# Side-chain swaps in a minibinder against a Polyangium DUF3421 protein

The target is a DUF3421 domain-containing protein from Polyangium, and the sequence used here may cover just one domain of it.

Target sequence: MLKRVQRKLAVGFALLSGMVASGLALRSAIALPEGFSWVFGTNGYVPPGAIPGGSEPGRILYICHGWYQGGLHPGKIVGANCNIGWGGREVLLNAYEVLVGDQWRVQWIDASHGVVPEGAVSGGYEPGRPNLYICRAQYRGWQPGKIVGENCNFGYGGEEKLSVYYQVLTANE

The starting design is a 73-residue minibinder: GEIVASAPTSDSDTIRQALRAAGFLTPEDESDPDNPVIITVRGLDDTPDEVVYRITKEQGDDVRVPRLRIRKL

Modelled complex:
Amino acid sequence: MLKRVQRKLAVGFALLSGMVASGLALRSAIALPEGFSWVFGTNGYVPPGAIPGGSEPGRILYICHGWYQGGLHPGKIVGANCNIGWGGREVLLNAYEVLVGDQWRVQWIDASHGVVPEGAVSGGYEPGRPNLYICRAQYRGWQPGKIVGENCNFGYGGEEKLSVYYQVLTANE
Amino acid sequence: GEIVASAPTSDSDTIRQALRAAGFLTPEDESDPDNPVIITVRGLDDTPDEVVYRITKEQGDDVRVPRLRIRKL
């Protein structure tokens, strides 16, 4: 599993003169299983082939991630936004990427208390956590989120919800 | 009341540990996968010295702690 950009990964060379070593962080690519991709979207766009992460009355909750506060955070598409849990709030991100791939190759594996089974799909990263594995928890439907410590964290109703019981998105070859 | 903790972080893992230490979360709350307890966290304040949350425990039974204050180390 690879990580994304707000954490600087400096790749550069000291040269003979005052040439500045590149401060461009080489984004650690988050490893996706073959045949899956993150597809850019805004304003509620959900591309063909989006992976359903759950549902609630009247909608399918597609898996997304977006940049926020130095991290790349998994969440769910609701209306025009990728909604994530962060800092005790539901954060609405109008620009995001949607997980696309063959939904017949994914499984949702029961887990709890921070356990991450083999084959878990990372949906992002943040400072101090190189992988934010995609999870979902039951709360008025299956709610996509991210594993942080012992919890599946997700946004709902303007707030952040924490569950120690969850399912983890995993992918087969 | 108010639950107070001191920690270098204020993330959800820190929150859960503080709630366990205060007895707000019990082993029984965390042991039933068929009726999971959901912790609702609402950020009230975030300053250089502390973060304040309102906490609700949900499992057909709402219990409110007035505040969880995490003093930043």

The site centers on a target strand running from Glu159 to Ser163, with Val164, Tyr165, Tyr139, Gly88 and a polar patch around Glu150 and Asn151 nearby. The binder lays its second strand alongside that strand and sets its first helix against the patch.

All structures and binding effects described here are computed estimates that no experiment has tested. Each variant is built from, and compared with, the best design so far, called the incumbent.

## 1. p.Ser12Ala/p.Arg42Ala

Binder Ser12, in the first helix, hydrogen-bonds to target Asn151 and Asn153 and rests against Leu162. Binder Arg42, on the second strand, forms a salt bridge with target Glu159.

The double swap ranks worse, and no reliable binding geometry emerges. Alanine offers neither a hydroxyl nor a charge, so either loss could be responsible.

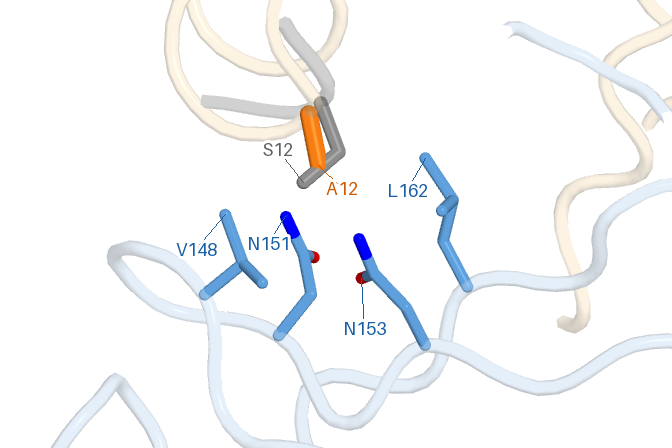
The p.Ser12Ala swap overlaid on the earlier pose, with the old side chain gray, the new one orange, and target Val148, Asn151, Asn153 and Leu162 blue. The close-ups each come from a single predicted structure, whose polar contacts are dashed; the text follows the consensus of the predictions, so the two can differ.

## 2. p.Arg20Val/p.Ile39Ala

Binder Arg20 reaches from the first helix to pair with target Glu150. On the second strand, binder Ile39 makes a backbone hydrogen bond with target Leu162 and lies against it.

This variant is expected to hurt binding badly, and its placement is uncertain. It removes a positive charge and most of a hydrophobic side chain, and both may matter.

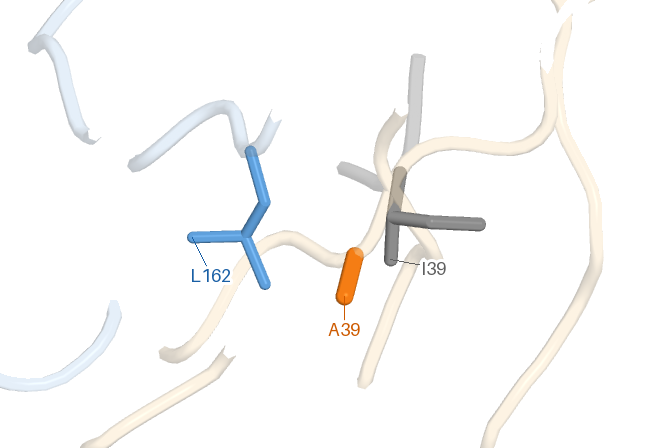
The p.Ile39Ala swap overlaid on the earlier pose, beside target Leu162.

## 3. p.Ser6Asp

Binder Ser6 sits on the first strand and has no lasting contact with the target.

Aspartate here ranks worse and leaves the complex poorly defined. With no known interaction removed, the contacts do not explain the result.

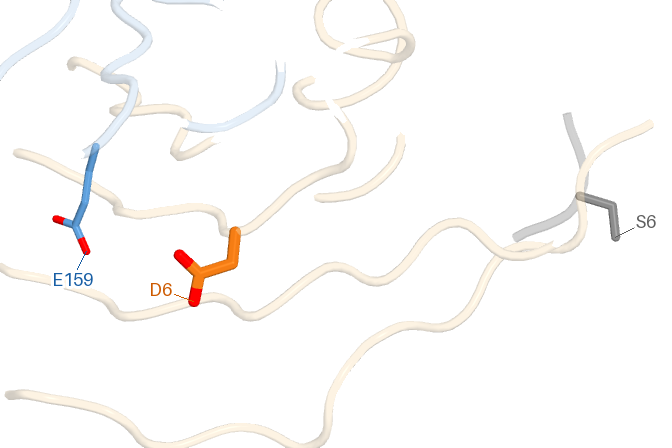
The p.Ser6Asp swap overlaid on the earlier pose, with target Glu159.

## 4. p.Gly43Leu

Binder Gly43, on the second strand, shares a backbone hydrogen bond with target Gly88.

Leucine is expected to help, and this variant becomes the incumbent. The backbone bond survives, while the new side chain settles against target Gly88 and Arg89. Binder Asp13 also gains a hydrogen bond to the backbone of target Glu150. The likely benefit is that leucine covers surface that glycine, with no side chain, leaves open.

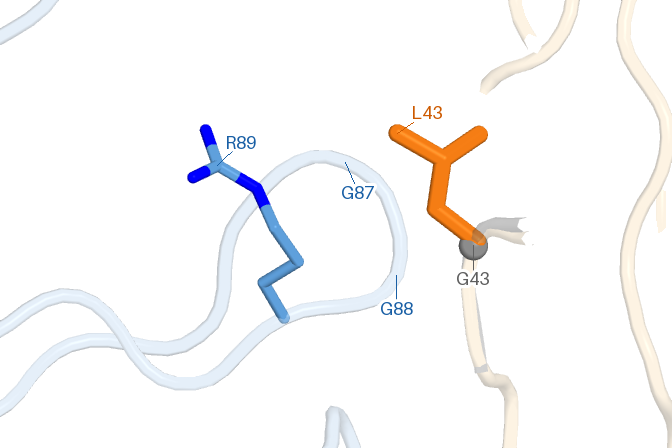
The p.Gly43Leu swap beside target Gly87, Gly88 and Arg89.

## 5. p.Arg42Gln/p.Glu58Leu

Binder Arg42 pairs with target Glu159. Binder Glu58, on the third strand, pairs with target Lys161 and both touches and hydrogen-bonds to Tyr139.

The variant ranks far worse, with no dependable pose. Two neutral replacements rule out two salt bridges along the same target strand, which plausibly accounts for the drop.

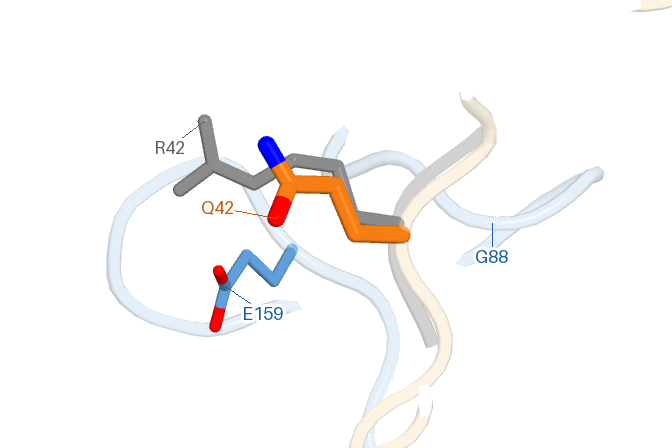
The p.Arg42Gln swap with target Gly88 and Glu159.

## 6. p.Ser12Thr/p.Pro33Asp

Binder Ser12 bonds to target Asn151 through its backbone and to Asn153 through its hydroxyl, and it touches Leu162. Binder Pro33, in a loop, leans on target Tyr165.

Together the swaps are expected to hurt. Thr12 keeps the bond to target Asn153 but loses the one to Asn151, while Asp33 still meets Tyr165. Binder Ser31 gains a backbone bond to that tyrosine, and binder Arg42 stops lying against target Glu159. Threonine's extra methyl may shift the helix, though the proline swap could also contribute.

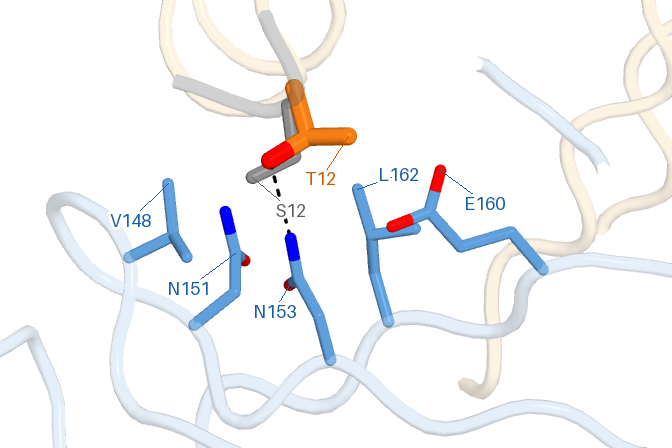
The p.Ser12Thr swap among target Asn151, Asn153, Glu160 and Leu162.

## 7. p.Pro36Gln/p.Ile38Val/p.Arg42Tyr/p.Leu43Asn

The binder's loop residue Pro36 touches target Tyr165. Along its second strand, Ile38 sits against target Tyr139, Lys161 and Ser163, Arg42 pairs with Glu159, and Leu43 covers Gly88 and Arg89.

The set ranks far worse and yields no trustworthy complex. Lost nonpolar surface and a lost charge probably weaken this edge of the binder, but no single swap can be blamed.

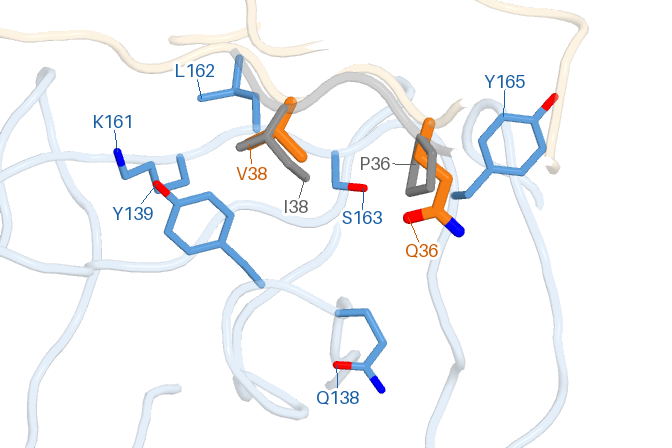
The p.Ile38Val and p.Pro36Gln swaps near target Gln138, Tyr139, Lys161, Ser163 and Tyr165.

## 8. p.Val37Glu/p.Tyr53Phe

Binder Val37, in the loop before the second strand, grazes target Leu162 and Ser163. Binder Tyr53, on the third strand, only brushes target Gly87 and Gly88.

This pair ranks better, and both swaps pass into the new incumbent. Glu37 adds a faint contact with target Val164, and Phe53 stays as marginal as the tyrosine. Such small differences do not explain the gain or show which swap supplies it.

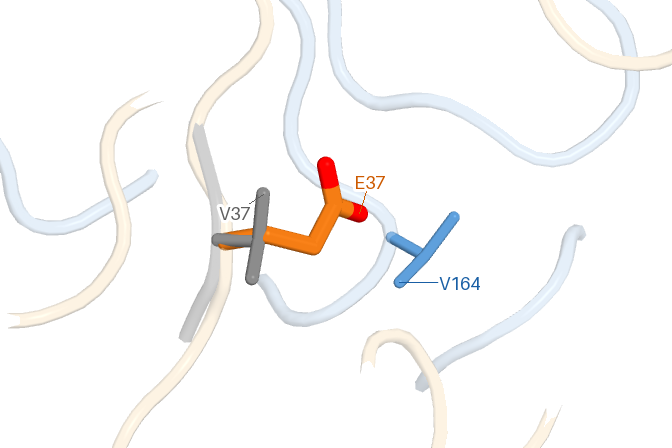
The p.Val37Glu swap near target Val164.

## 9. p.Ser6Asp/p.Pro8Gly/p.Gln17Arg/p.Glu37Val

Binder Ser6 (first strand), Pro8 (loop) and Gln17 (first helix) make no persistent target contacts. Binder Glu37 skims target Leu162, Ser163 and Val164.

The combination is expected to hurt. Val37 loses the faint touch on target Val164, and the other three positions stay out of contact. Asp6 ranked worse on its own in variant 3, so it is a suspect, as is a loop loosened by glycine.

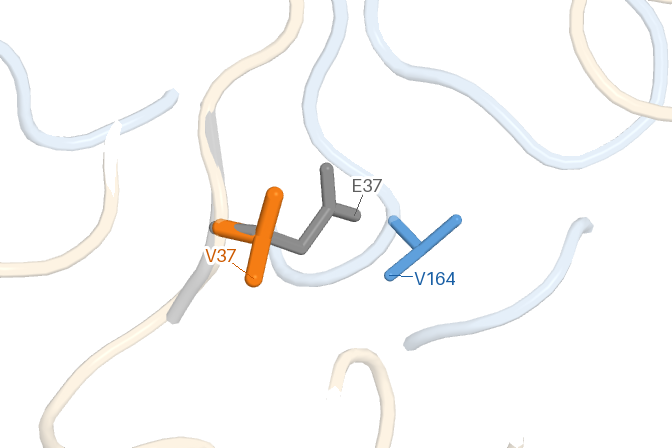
The p.Glu37Val swap near target Val164.

## 10. p.Leu43Met/p.Phe53Tyr

Binder Leu43 holds the backbone bond to target Gly88 and rests on Arg89. Binder Phe53 lightly touches target Gly87 and Gly88.

The variant ranks worse. Met43 only grazes the target and loses its backbone bond, Tyr53 has no regular contact, and binder Ser12 loses its backbone bond to target Asn151. Flexible methionine may seat the strand less well than leucine, although the restored tyrosine could share responsibility.

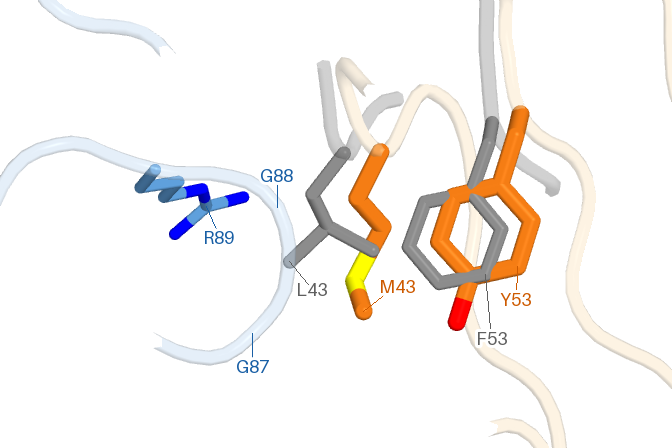
The p.Leu43Met and p.Phe53Tyr swaps beside target Gly87, Gly88 and Arg89.

## 11. p.Gly1Gln

Gly1 is the binder's N-terminal residue and does not engage the target.

The ranking is essentially unchanged, and the incumbent stays. Gln1 finds no partner either, as suits a terminus away from the site.

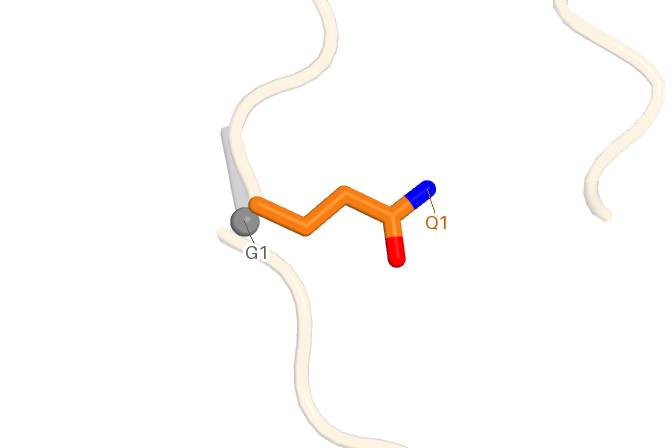
The p.Gly1Gln swap, with no target residue close enough to draw.

## 12. p.Asp11Lys/p.Glu30Asp/p.Glu37Gln/p.Arg54Tyr

The binder's loop residue Asp11 pairs with target Arg129, and its third-strand Arg54 pairs with target Glu159. In the binder's second helix, the Glu30 backbone bonds to target His113 and Tyr165. Binder Glu37 skims the target from Leu162 to Val164.

These swaps are expected to hurt. Lys11 and Tyr54 lose their partners, while Gln37 changes little. Asp30 keeps target Tyr165 and touches Val164, but loses His113 and lies near the negative Glu150. Binder Ser12 also loses its backbone bond to target Asn151. New salt bridges, from binder Asp13 to target Arg129 and binder Glu58 to target Lys161, apparently fail to compensate.

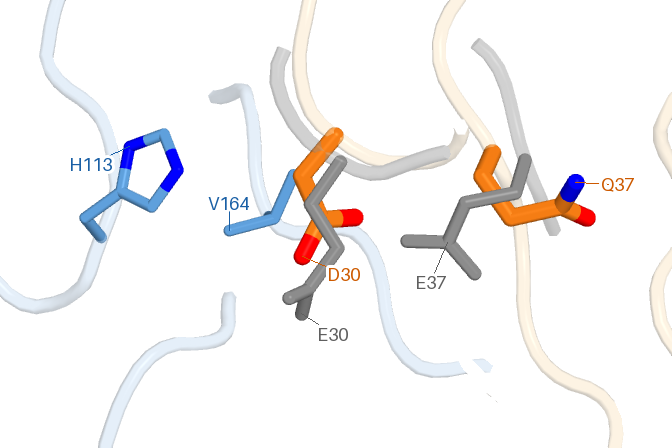
The p.Glu30Asp and p.Glu37Gln swaps near target His113 and Val164, with the old binder overlaid on the new pose.

## 13. p.Arg20Lys/p.Val41Ile/p.Arg42Val/p.Glu58Asp

Binder Arg20 and Arg42 pair with target Glu150 and Glu159, respectively. Binder Val41 bonds backbone to backbone with target Glu160 and touches Gly88 and Leu162. Binder Glu58 hydrogen-bonds to target Tyr139.

The result ranks worse. Lys20 hardly reaches target Glu150, which binder Arg16 takes over, and Val42 touches Glu159 without a charge to offer. Ile41 keeps the strand pairing, and Asp58 engages target Tyr139 and Lys161. Binder Ser12 and Glu30 lose backbone bonds to target Asn151 and His113. These losses, with the arginine salt bridges, probably outweigh the additions.

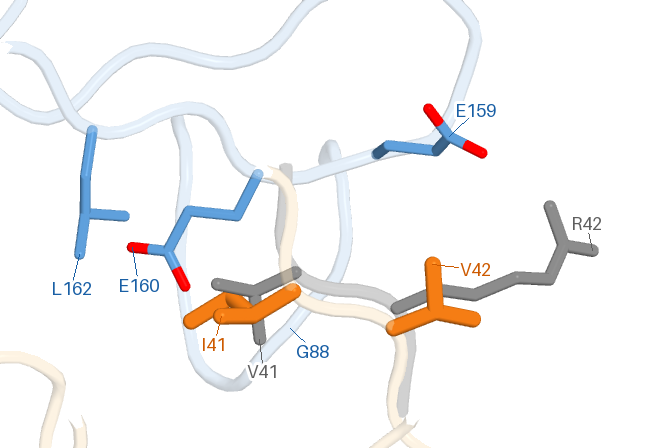
The p.Val41Ile and p.Arg42Val swaps with target Gly88, Glu159, Glu160 and Leu162.

## 14. p.Ser12Val/p.Glu37Gln

Binder Ser12 links to target Asn151 and Asn153 beside Leu162, whereas binder Glu37 has only glancing contacts.

This pair is expected to hurt severely, and the model settles on no convincing pose. Valine adds branching and removes the hydroxyl. Alanine and threonine here also appeared in lower-ranked variants, suggesting that the spot suits something both small and polar, though none was tested alone.

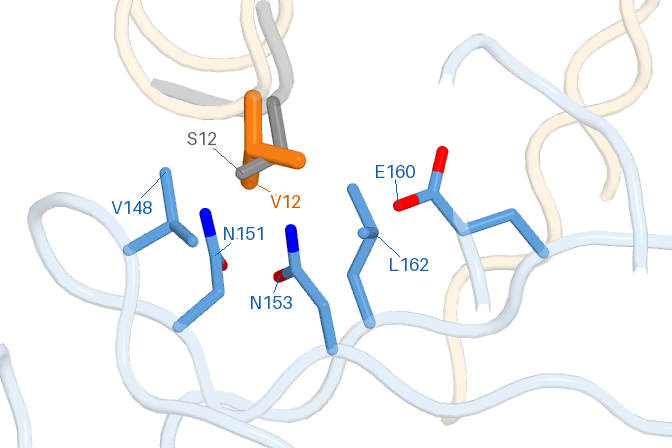
The p.Ser12Val swap overlaid on the earlier pose, among target Asn151, Asn153, Glu160 and Leu162.

## 15. p.Arg20Lys/p.Pro36Gln/p.Val41Leu/p.Glu58Met

Binder Arg20 pairs with target Glu150, and binder Pro36 brushes target Tyr165. Binder Val41 meets target Gly88, Glu160 and Leu162, while binder Glu58 bonds to target Tyr139.

The variant ranks worse. Lys20 keeps the salt bridge this time, and Gln36 gains hydrogen bonds to target Ser163 and the Gln138 backbone. However, Leu41 leaves target Gly88, Met58 disengages, and binder Ser12 again loses its backbone bond to target Asn151. The new loop bonds seem insufficient to offset these losses.

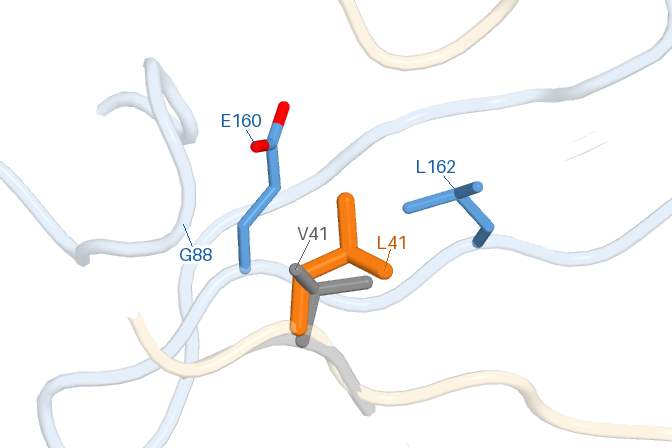
The p.Val41Leu swap with target Gly88, Glu160 and Leu162.

## 16. p.Phe53Leu

Binder Phe53 lies at the edge of the interface, just touching target Gly87 and Gly88.

Leucine ranks far worse. It makes no sustained target contact, but losing so light a touch hardly explains the size of the drop. The aromatic ring may instead support the binder's own fold near the pairing strand.

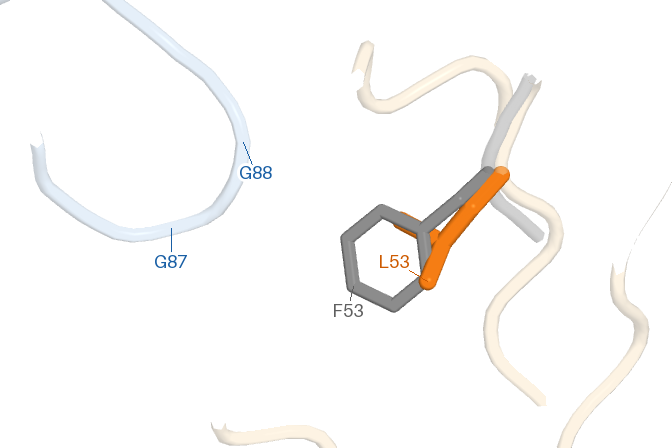
The p.Phe53Leu swap near target Gly87 and Gly88.

## 17. p.Ala18Ile/p.Glu37Val/p.Thr47Asp/p.Asp62Ser

Binder Ala18 (first helix), Thr47 (second strand) and Asp62 (fourth strand) have no regular target partners. Binder Glu37 grazes target Leu162, Ser163 and Val164.

The set is expected to help, and all four swaps are carried forward. Val37 still skims target Leu162 and Ser163, the other three stay off the target, and binder Glu58 regains its salt bridge with target Lys161. The benefit may be indirect and cannot be assigned to one swap. Glutamate at position 37 appears dispensable.

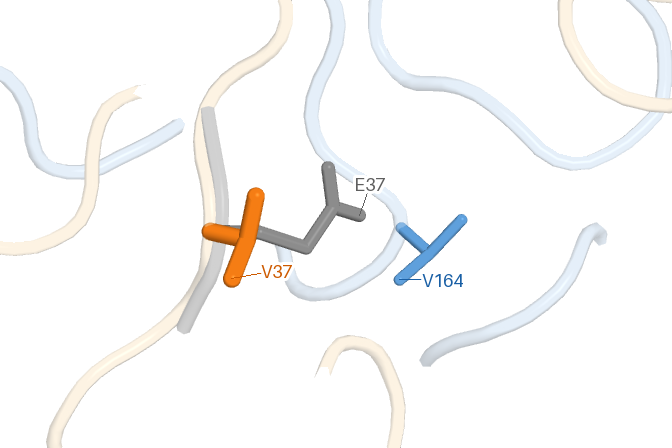
The p.Glu37Val swap near target Val164.

## 18. p.Asp11Met/p.Ser31Leu/p.Ile39Asp/p.Arg42Asn

Binder Asp11 and Arg42 form salt bridges with target Arg129 and Glu159, respectively. Binder Ser31, in the second helix, brushes target Tyr165, and binder Ile39 pairs with and lies against target Leu162.

The variant ranks far worse, and its position on the target is unresolved. Removing two charge pairs while placing a carboxylate beside a leucine offers several plausible causes.

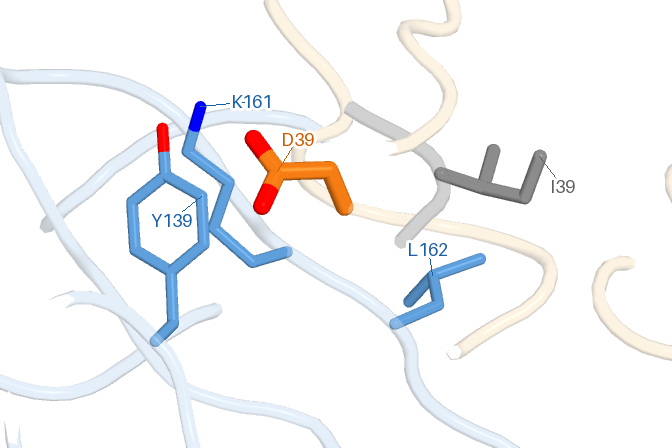
The p.Ile39Asp swap overlaid on the earlier pose, with target Tyr139, Lys161 and Leu162.

## The final design

Variant 17 is the overall best. It ranks far better than the start and has a confidently predicted interface. Its net swaps are p.Ala18Ile/p.Gly43Leu/p.Thr47Asp/p.Tyr53Phe/p.Asp62Ser, with position 37 back at valine.

Final sequence: GEIVASAPTSDSDTIRQILRAAGFLTPEDESDPDNPVIITVRLLDDDPDEVVFRITKEQGDSVRVPRLRIRKL

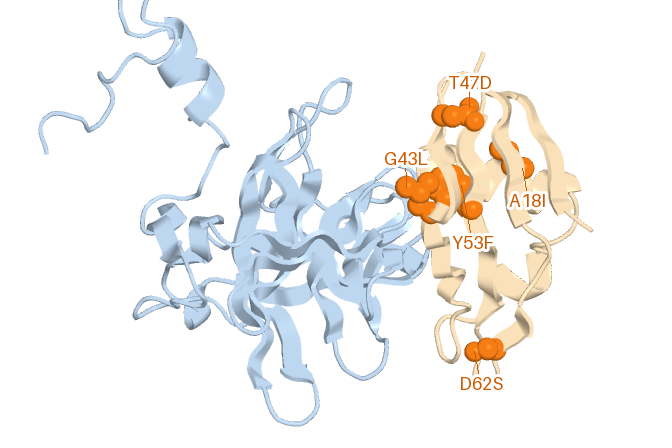
The whole final complex, with the target pale blue, the binder pale orange, and side chains that differ from the start as orange spheres.

## What this target wants

The predictions favor a binder strand that pairs through positions 39, 41 and 43 with the backbone of target Leu162, Glu160 and Gly88. Nonpolar side chains suit this stretch: Ile38, Ile39, Val41 and Leu43 on the binder. Leucine at 43 is the only improvement isolated by a single swap. Behind the strand, binder position 53 favors phenylalanine strongly over leucine.

Around that core, the models favor complementary charges: binder Asp11, Arg20, Arg42 and Glu58 facing target Arg129, Glu150, Glu159 and Lys161, in that order. They also favor a small hydroxyl side chain at binder position 12, where serine bonds to target Asn151 and Asn153. Most of this evidence comes from combined swaps, so each individual preference is tentative.

The predictions argue against neutralizing those charges, branching position 12, shrinking or charging position 39, and placing aspartate at position 6. Lack of target contact does not make a binder position safe to change, although the N-terminal residue tolerates the one swap tried.